Minibinder variants against SecB

The target is the protein-export protein SecB: MTDAPANPEQTGAPQLPQIRVMGQYVKDLSFENPAAPNSLRGAGGQPNIDMGIDVRARAMEADAFEVELALSAKATRGEDTVFIAELVYGGLFQIRNLDERARDPFLLIECPRILFPFARRILSDATRDGGFPPLMLEPVDFAALYRQQLAQRQQAGGQGGGESGPATGGTPPSGTA

We start from this minibinder: GPEDEELDDFEVFALVAEEGYFDVLTAGELVLLYQAIVNEYDRRKKAGEKVTRRGMKAFLRRAAAAIVAAMRQ

The predicted pose of the binder on its target:
Amino acid sequence: MTDAPANPEQTGAPQLPQIRVMGQYVKDLSFENPAAPNSLRGAGGQPNIDMGIDVRARAMEADAFEVELALSAKATRGEDTVFIAELVYGGLFQIRNLDERARDPFLLIECPRILFPFARRILSDATRDGGFPPLMLEPVDFAALYRQQLAQRQQAGGQGGGESGPATGGTPPSGTA
Amino acid sequence: GPEDEELDDFEVFALVAEEGYFDVLTAGELVLLYQAIVNEYDRRKKAGEKVTRRGMKAFLRRAAAAIVAAMRQ
Repeated sequence: MTDAPANPEQTGAPQLPQIRVMGQYVKDLSFENPAAPNSLRGAGGQPNIDMGIDVRARAMEADAFEVELALSAKATRGEDTVFIAELVYGGLFQIRNLDERARDPFLLIECPRILFPFARRILSDATRDGGFPPLMLEPVDFAALYRQQLAQRQQAGGQGGGESGPATGGTPPSGTA
Repeated sequence: GPEDEELDDFEVFALVAEEGYFDVLTAGELVLLYQAIVNEYDRRKKAGEKVTRRGMKAFLRRAAAAIVAAMRQ
């Protein structure tokens, strides 16, 4: 039963913001274990793992956006490569009735947070199938990552709002809360 | 002090993450919270009211509580 009117002029109020996950998918997945089987015997112990994380968002048609979570892992022992795993995991999101100024934090923080558990499992499964203990990614704080990107932009591009001072000397007044 | 300095729209939206709401709200609740903060920012600017960190943090607490109450009945 669709008894609610959708005409905004009759209600006089803007429509409520909505988000929907339209789909998720692997865009690219690779796993390389070039020194197998010797890499699997692991005489040199636990490899050093260098992780890369990148989040990209782009507008699609209408009110749809694609968010890509790109994960990479390179395991090494000294200069020898043990394995390389790479994943680009995508999600298609529909966002309606949300001011454009609020869109980027949602696309760059919340959307990748939704995608990450699935991408984490895919990489874990790939490393296990490669004959290694499953790679166990720590949770990623995408909000912190976004804040770091914003701080870097303020320092590089426009120092007016982010004028440096002795910020460490500022003590919040007690009881202002 | 810093809590009473005026914020631009960029700094206001950053408060949602700074205050930890991404850790405690669902995606649907966050969408509503962002729209509420946009509406309040625009209301204050139109009314000539100063948009401060203290004022917007207080608004966020009230808006988030109201959204959770409505969405998690």

Every structure and every effect on binding described here is a computed prediction, not a measurement.

1. We begin with p.Asp42Ala, in the binder's second helix, where the aspartate forms a salt bridge with SecB's Arg101. The predicted interaction between the target and this variant suffers, so the starting design remains the parent sequence, our best so far. The variant cannot be placed reliably on SecB. Alanine has no charge to offer the arginine, which suggests that the salt bridge helps hold the binder in position.

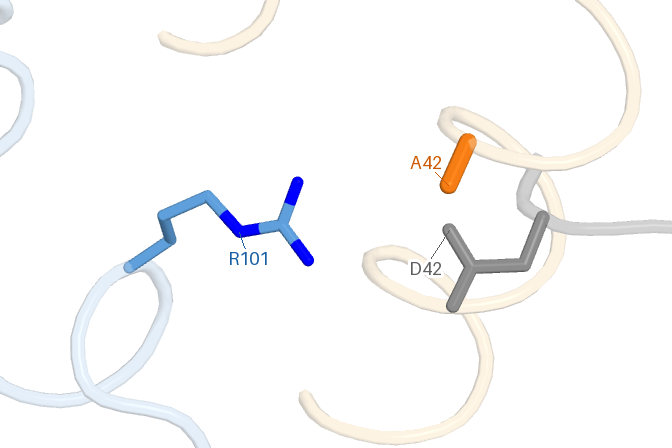
The p.Asp42Ala swap beside SecB's Arg101, with the old side chain in gray, the new one in orange and the target in blue. Only one of the repeated predictions is pictured each time, with dashes for its possible hydrogen bonds; the text counts only contacts that most of the models share.

2. Next comes p.Phe13Asp, in the first helix, where the ring rests against that same target Arg101. For this mutant, predicted binding is diminished, and we keep the phenylalanine. No clear binding arrangement emerges. An aspartate could in principle pair with arginine, but this position probably needs a broad surface for the arginine to lie against.

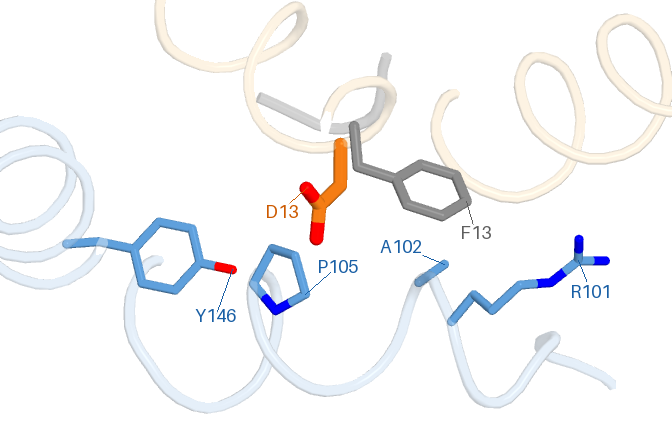
The p.Phe13Asp variant laid onto the parent's pose, with SecB's Arg101, Ala102, Pro105 and Tyr146.

3. Now take p.Gln35Arg, in the second helix. The glutamine touches SecB's Pro17 and hydrogen-bonds to the backbone of its Asp99. Versus the parent sequence, this variant is predicted to be the weaker binder, and it is set aside. Its position on the target is uncertain. Arginine can donate hydrogen bonds too, but it may be too long to reproduce this one.

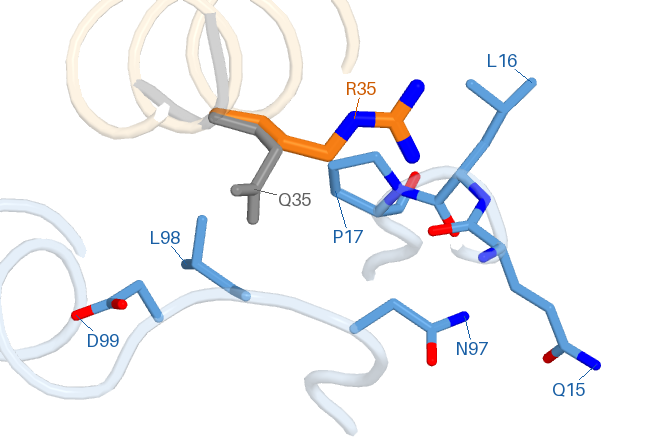
The p.Gln35Arg variant laid onto the parent's pose, near SecB's Pro17, Leu98 and Asp99.

4. One helical turn along, p.Val38Asn replaces a valine that sits against SecB's Asp99. In predicted binding, this design is impaired, so valine stays. We again have no dependable pose to inspect. Asparagine is more polar and is a poor helix former, so it may spoil the local packing.

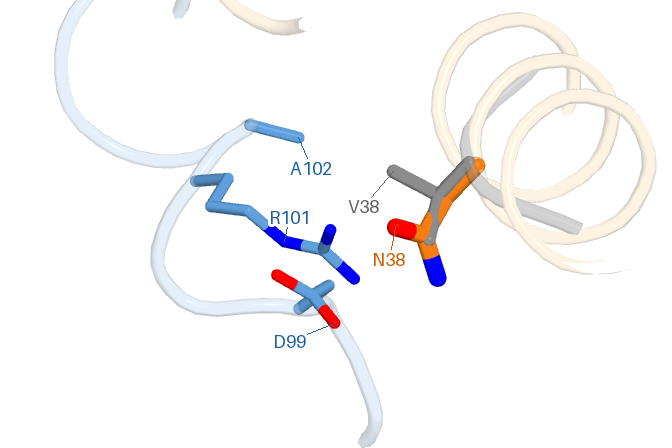
The p.Val38Asn variant laid onto the parent's pose, with SecB's Asp99, Arg101 and Ala102.

5. Back in the first helix, p.Phe10Asp replaces a ring that leans on SecB's Leu150. The modelled interaction benefits greatly, and this design becomes the parent sequence. The binder shifts, and its Asp10 touches both Leu150 and Tyr146 of the target, hydrogen-bonding to the tyrosine. Elsewhere, binder Tyr34 gains packing and a hydrogen bond with target Glu110. Plausibly, trading the bulky ring for a polar side chain lets the whole binder settle better.

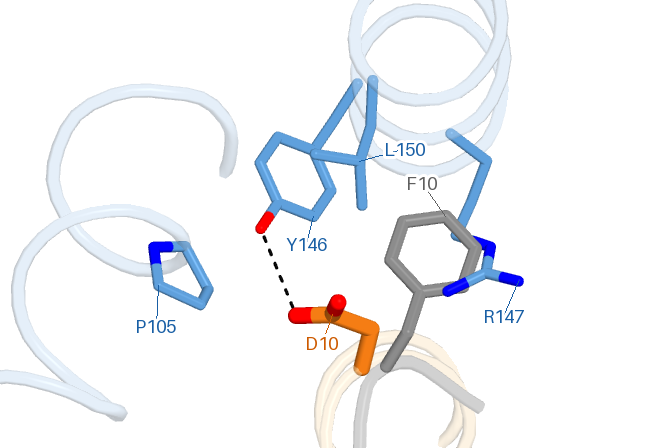
The p.Phe10Asp swap, with the old binder laid onto the new pose, near SecB's Tyr146, Arg147 and Leu150.

6. On this new background we revisit p.Gln35Arg. The glutamine still meets SecB's Pro17 and bonds to the backbone of Asp99. The mutant's computed binding is sharply diminished, and the swap is dropped. Once more there is no trustworthy placement, so the shifted interface seems to depend on the glutamine as well.

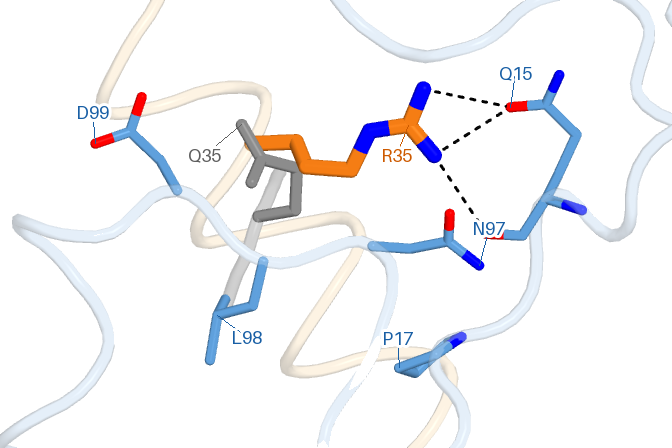
The p.Gln35Arg swap near SecB's Pro17, Asn97, Leu98 and Asp99.

7. With p.Asp9Leu, we change a first-helix aspartate that only grazes SecB's Arg101. Versus the parent sequence, this variant is expected to be the stronger binder, and Leu9 is carried forward with Asp10. The leucine now lies against the arginine. Remember that arginine has a hydrocarbon stretch beneath its charged tip, and nonpolar packing here is probably worth more than a charge that hardly reaches it.

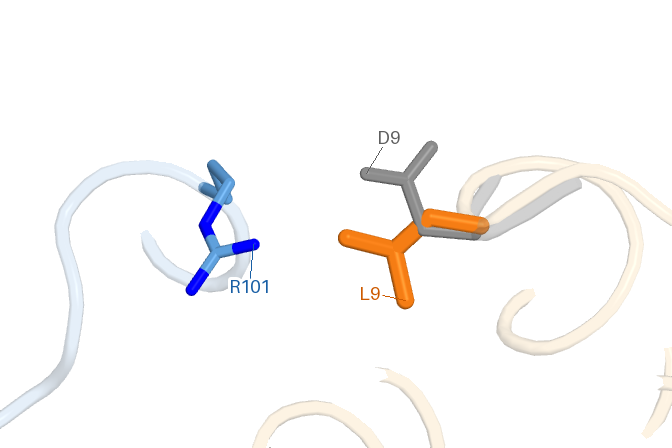
The p.Asp9Leu swap beside SecB's Arg101.

8. Consider p.Gln35Ile, which puts a branched, nonpolar side chain where glutamine contacts SecB's Pro17 and the Asp99 backbone. Binding-wise, the variant is predicted to be severely impaired, and the parent sequence stands. The binder adopts a different pose, with isoleucine against target Pro14, Pro17 and Leu98. This side chain cannot hydrogen-bond, and its nonpolar contacts apparently do not compensate.

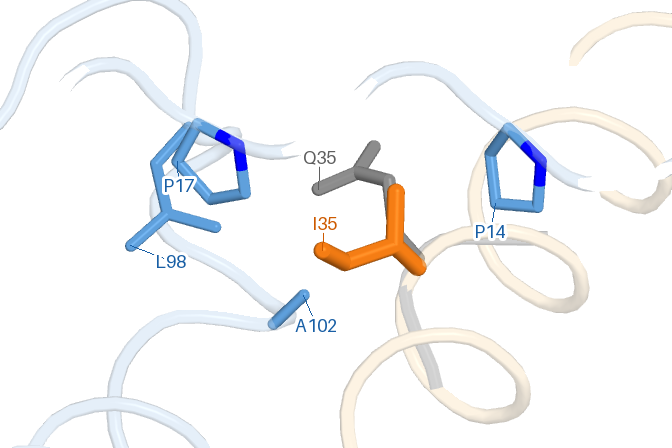
The p.Gln35Ile swap, with the old binder laid onto the new pose, near SecB's Pro14, Pro17 and Leu98.

9. The swap p.Val31Leu enlarges a second-helix residue nestled among SecB's Pro17, Gln18, Ile19, Leu98 and Phe106. The computed interaction suffers, so we retain valine. Leucine reaches the same neighbors, but binder Val38 loses touch with target Ala102. The pocket may already be full with valine, leaving a longer side chain to nudge the helix outward.

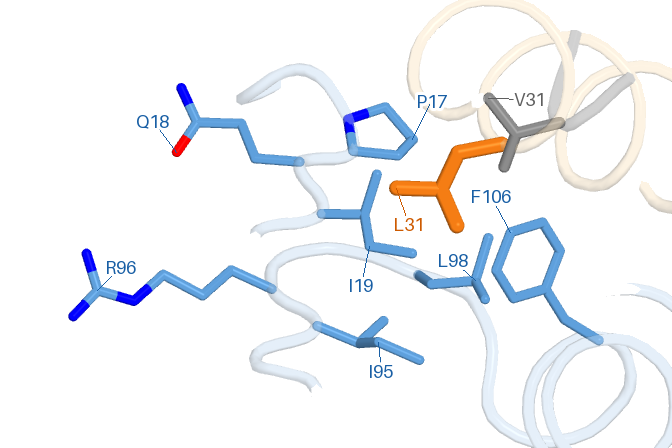
The p.Val31Leu swap among SecB's Pro17, Gln18, Ile19, Leu98 and Phe106.

10. Next door, p.Leu32Ala shortens a side chain that lies against SecB's Leu16 and Pro17. For this mutant, modelled binding is diminished, and leucine stays. Alanine only brushes Pro17 and no longer reaches Leu16. The likely cost is the lost nonpolar cover over this target loop.

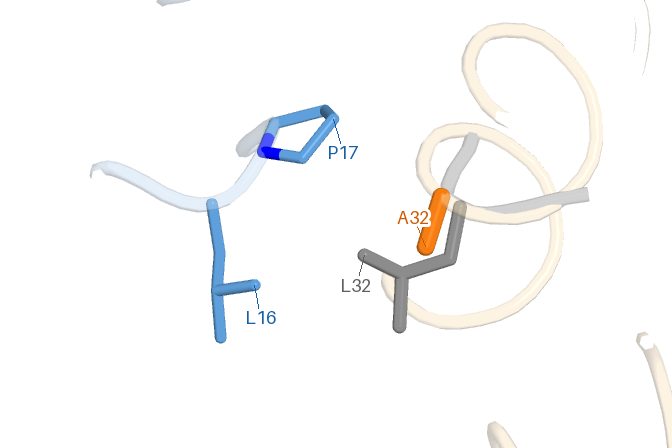
The p.Leu32Ala swap beside SecB's Leu16 and Pro17.

11. Still in the second helix, p.Leu30Phe replaces a leucine that contacts SecB's Glu110. Versus the parent sequence, the variant is predicted to bind more weakly, and it is not kept. The ring touches target Phe106 as well as Glu110, while binder Phe13 comes away from target Arg101. Making room for the ring may therefore disturb packing elsewhere.

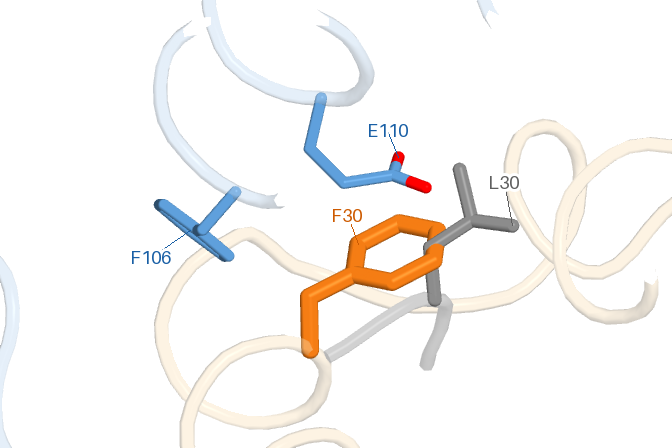
The p.Leu30Phe swap beside SecB's Phe106 and Glu110.

12. With p.Gln35Tyr, an aromatic ring bearing a hydroxyl replaces the glutamine that touches SecB's Pro17 and bonds to the Asp99 backbone. Predicted binding is badly impaired, and glutamine remains. Tyrosine contacts both target residues, but the hydrogen bond is gone and the binder sits differently. Together with arginine and isoleucine, this suggests that the site needs both glutamine's reach and its amide.

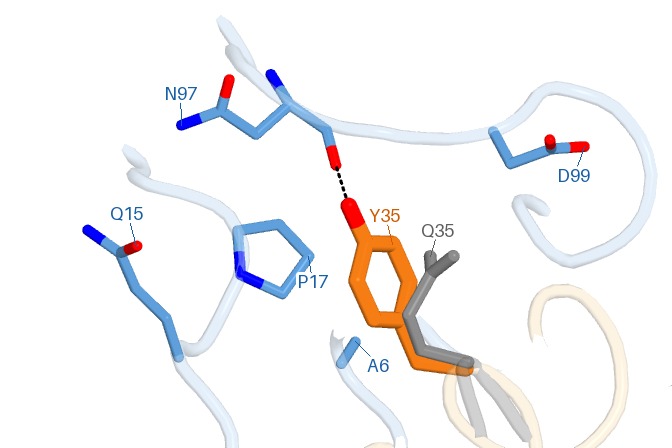
The p.Gln35Tyr swap, with the old binder laid onto the new pose, near SecB's Pro17, Asn97 and Asp99.

13. We move to a binder loop for p.Phe22Ser. The phenylalanine lies across SecB's Ile109, Glu110 and Arg113, and its backbone hydrogen-bonds to that arginine. The predicted interaction benefits, and Ser22 joins the parent sequence. Serine hydrogen-bonds to Glu110 and still touches Arg113, although the backbone bond and the Ile109 contact go, as does the contact between binder Val38 and target Ala102. A small polar group probably suits this charged patch better than a large ring.

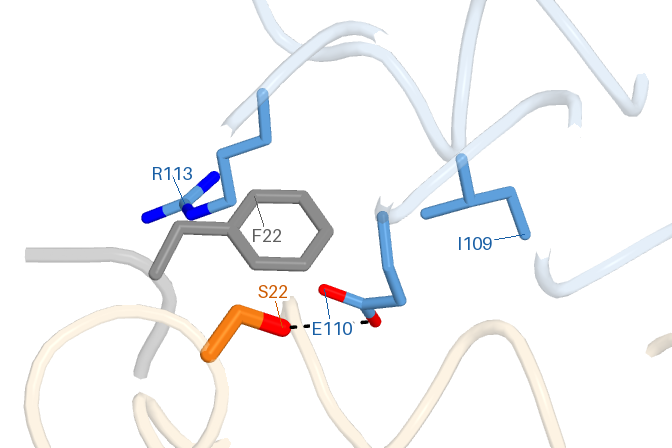
The p.Phe22Ser swap beside SecB's Ile109, Glu110 and Arg113.

14. In the third helix, p.Ala66Glu changes an alanine that makes no lasting contact with SecB. The mutant's predicted binding is essentially preserved, and the parent sequence stays as it is. Glutamate finds no stable partner either, presumably because this position lies outside the interface.

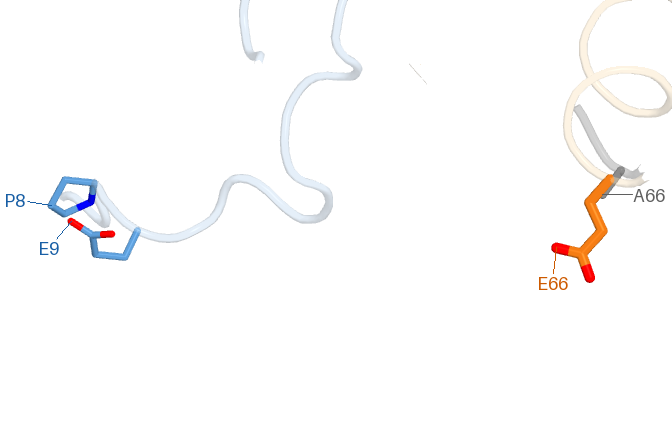
The p.Ala66Glu swap, shown with SecB's Pro8 and Glu9.

15. Now p.Asp10Arg reverses the charge of the first-helix residue that hydrogen-bonds to SecB's Tyr146 and touches both it and Leu150. Binding-wise, the variant is predicted to be about unchanged, so Asp10 is retained. Arginine keeps only the Leu150 contact. The Tyr146 bond thus looks dispensable, and the earlier gain here more likely comes from replacing phenylalanine with something polar.

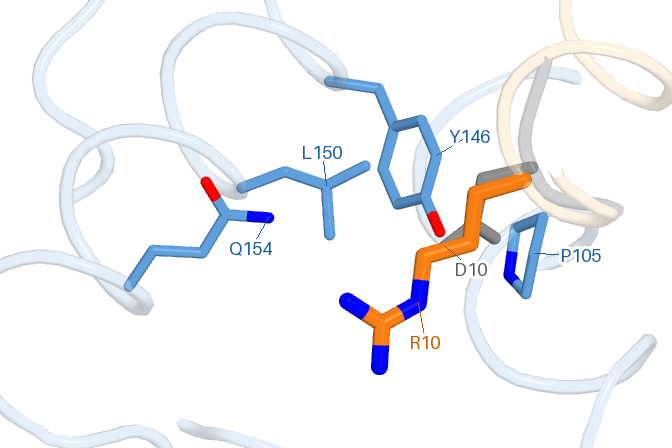
The p.Asp10Arg swap near SecB's Tyr146, Leu150 and Gln154.

The best design overall combines p.Asp9Leu, p.Phe10Asp and p.Phe22Ser, and is predicted to bind far better than the start: GPEDEELDLDEVFALVAEEGYSDVLTAGELVLLYQAIVNEYDRRKKAGEKVTRRGMKAFLRRAAAAIVAAMRQ

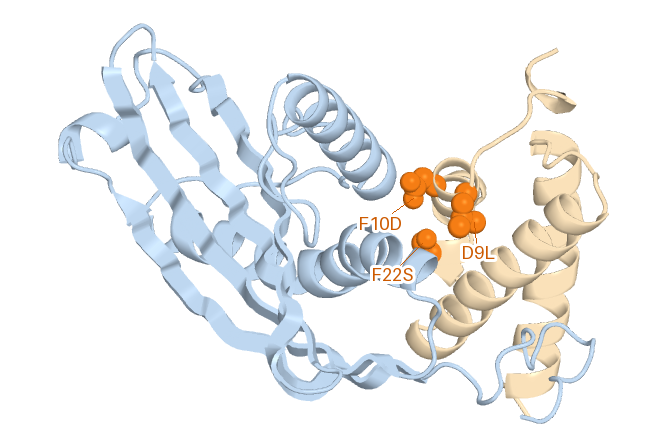
The whole final complex, with SecB in pale blue, the binder in pale orange and the side chains that differ from the start as orange spheres.

So what does SecB want from a binder? Along the binder's second helix, the predictions favor Gln35 for its bond to the target's Asp99 backbone, a compact Val31 in the pocket by Phe106, and Leu32 over Leu16 and Pro17. They also favor keeping Leu30 and Val38. Around target Arg101, they favor nonpolar packing from binder Leu9 and Phe13, with the opposite charge supplied by Asp42. Binder Tyr34 bonds to target Glu110, and binder Asp23 pairs with target Arg113, though no swap tests either.

At binder position 10 the predictions favor a polar side chain of either charge, and at 22 a small hydrogen-bonding one. They argue against phenylalanine at those two positions, extra bulk at 30 or 31, trimming 32 or 42 to alanine, aspartate at 13, asparagine at 38 and, above all, replacing Gln35.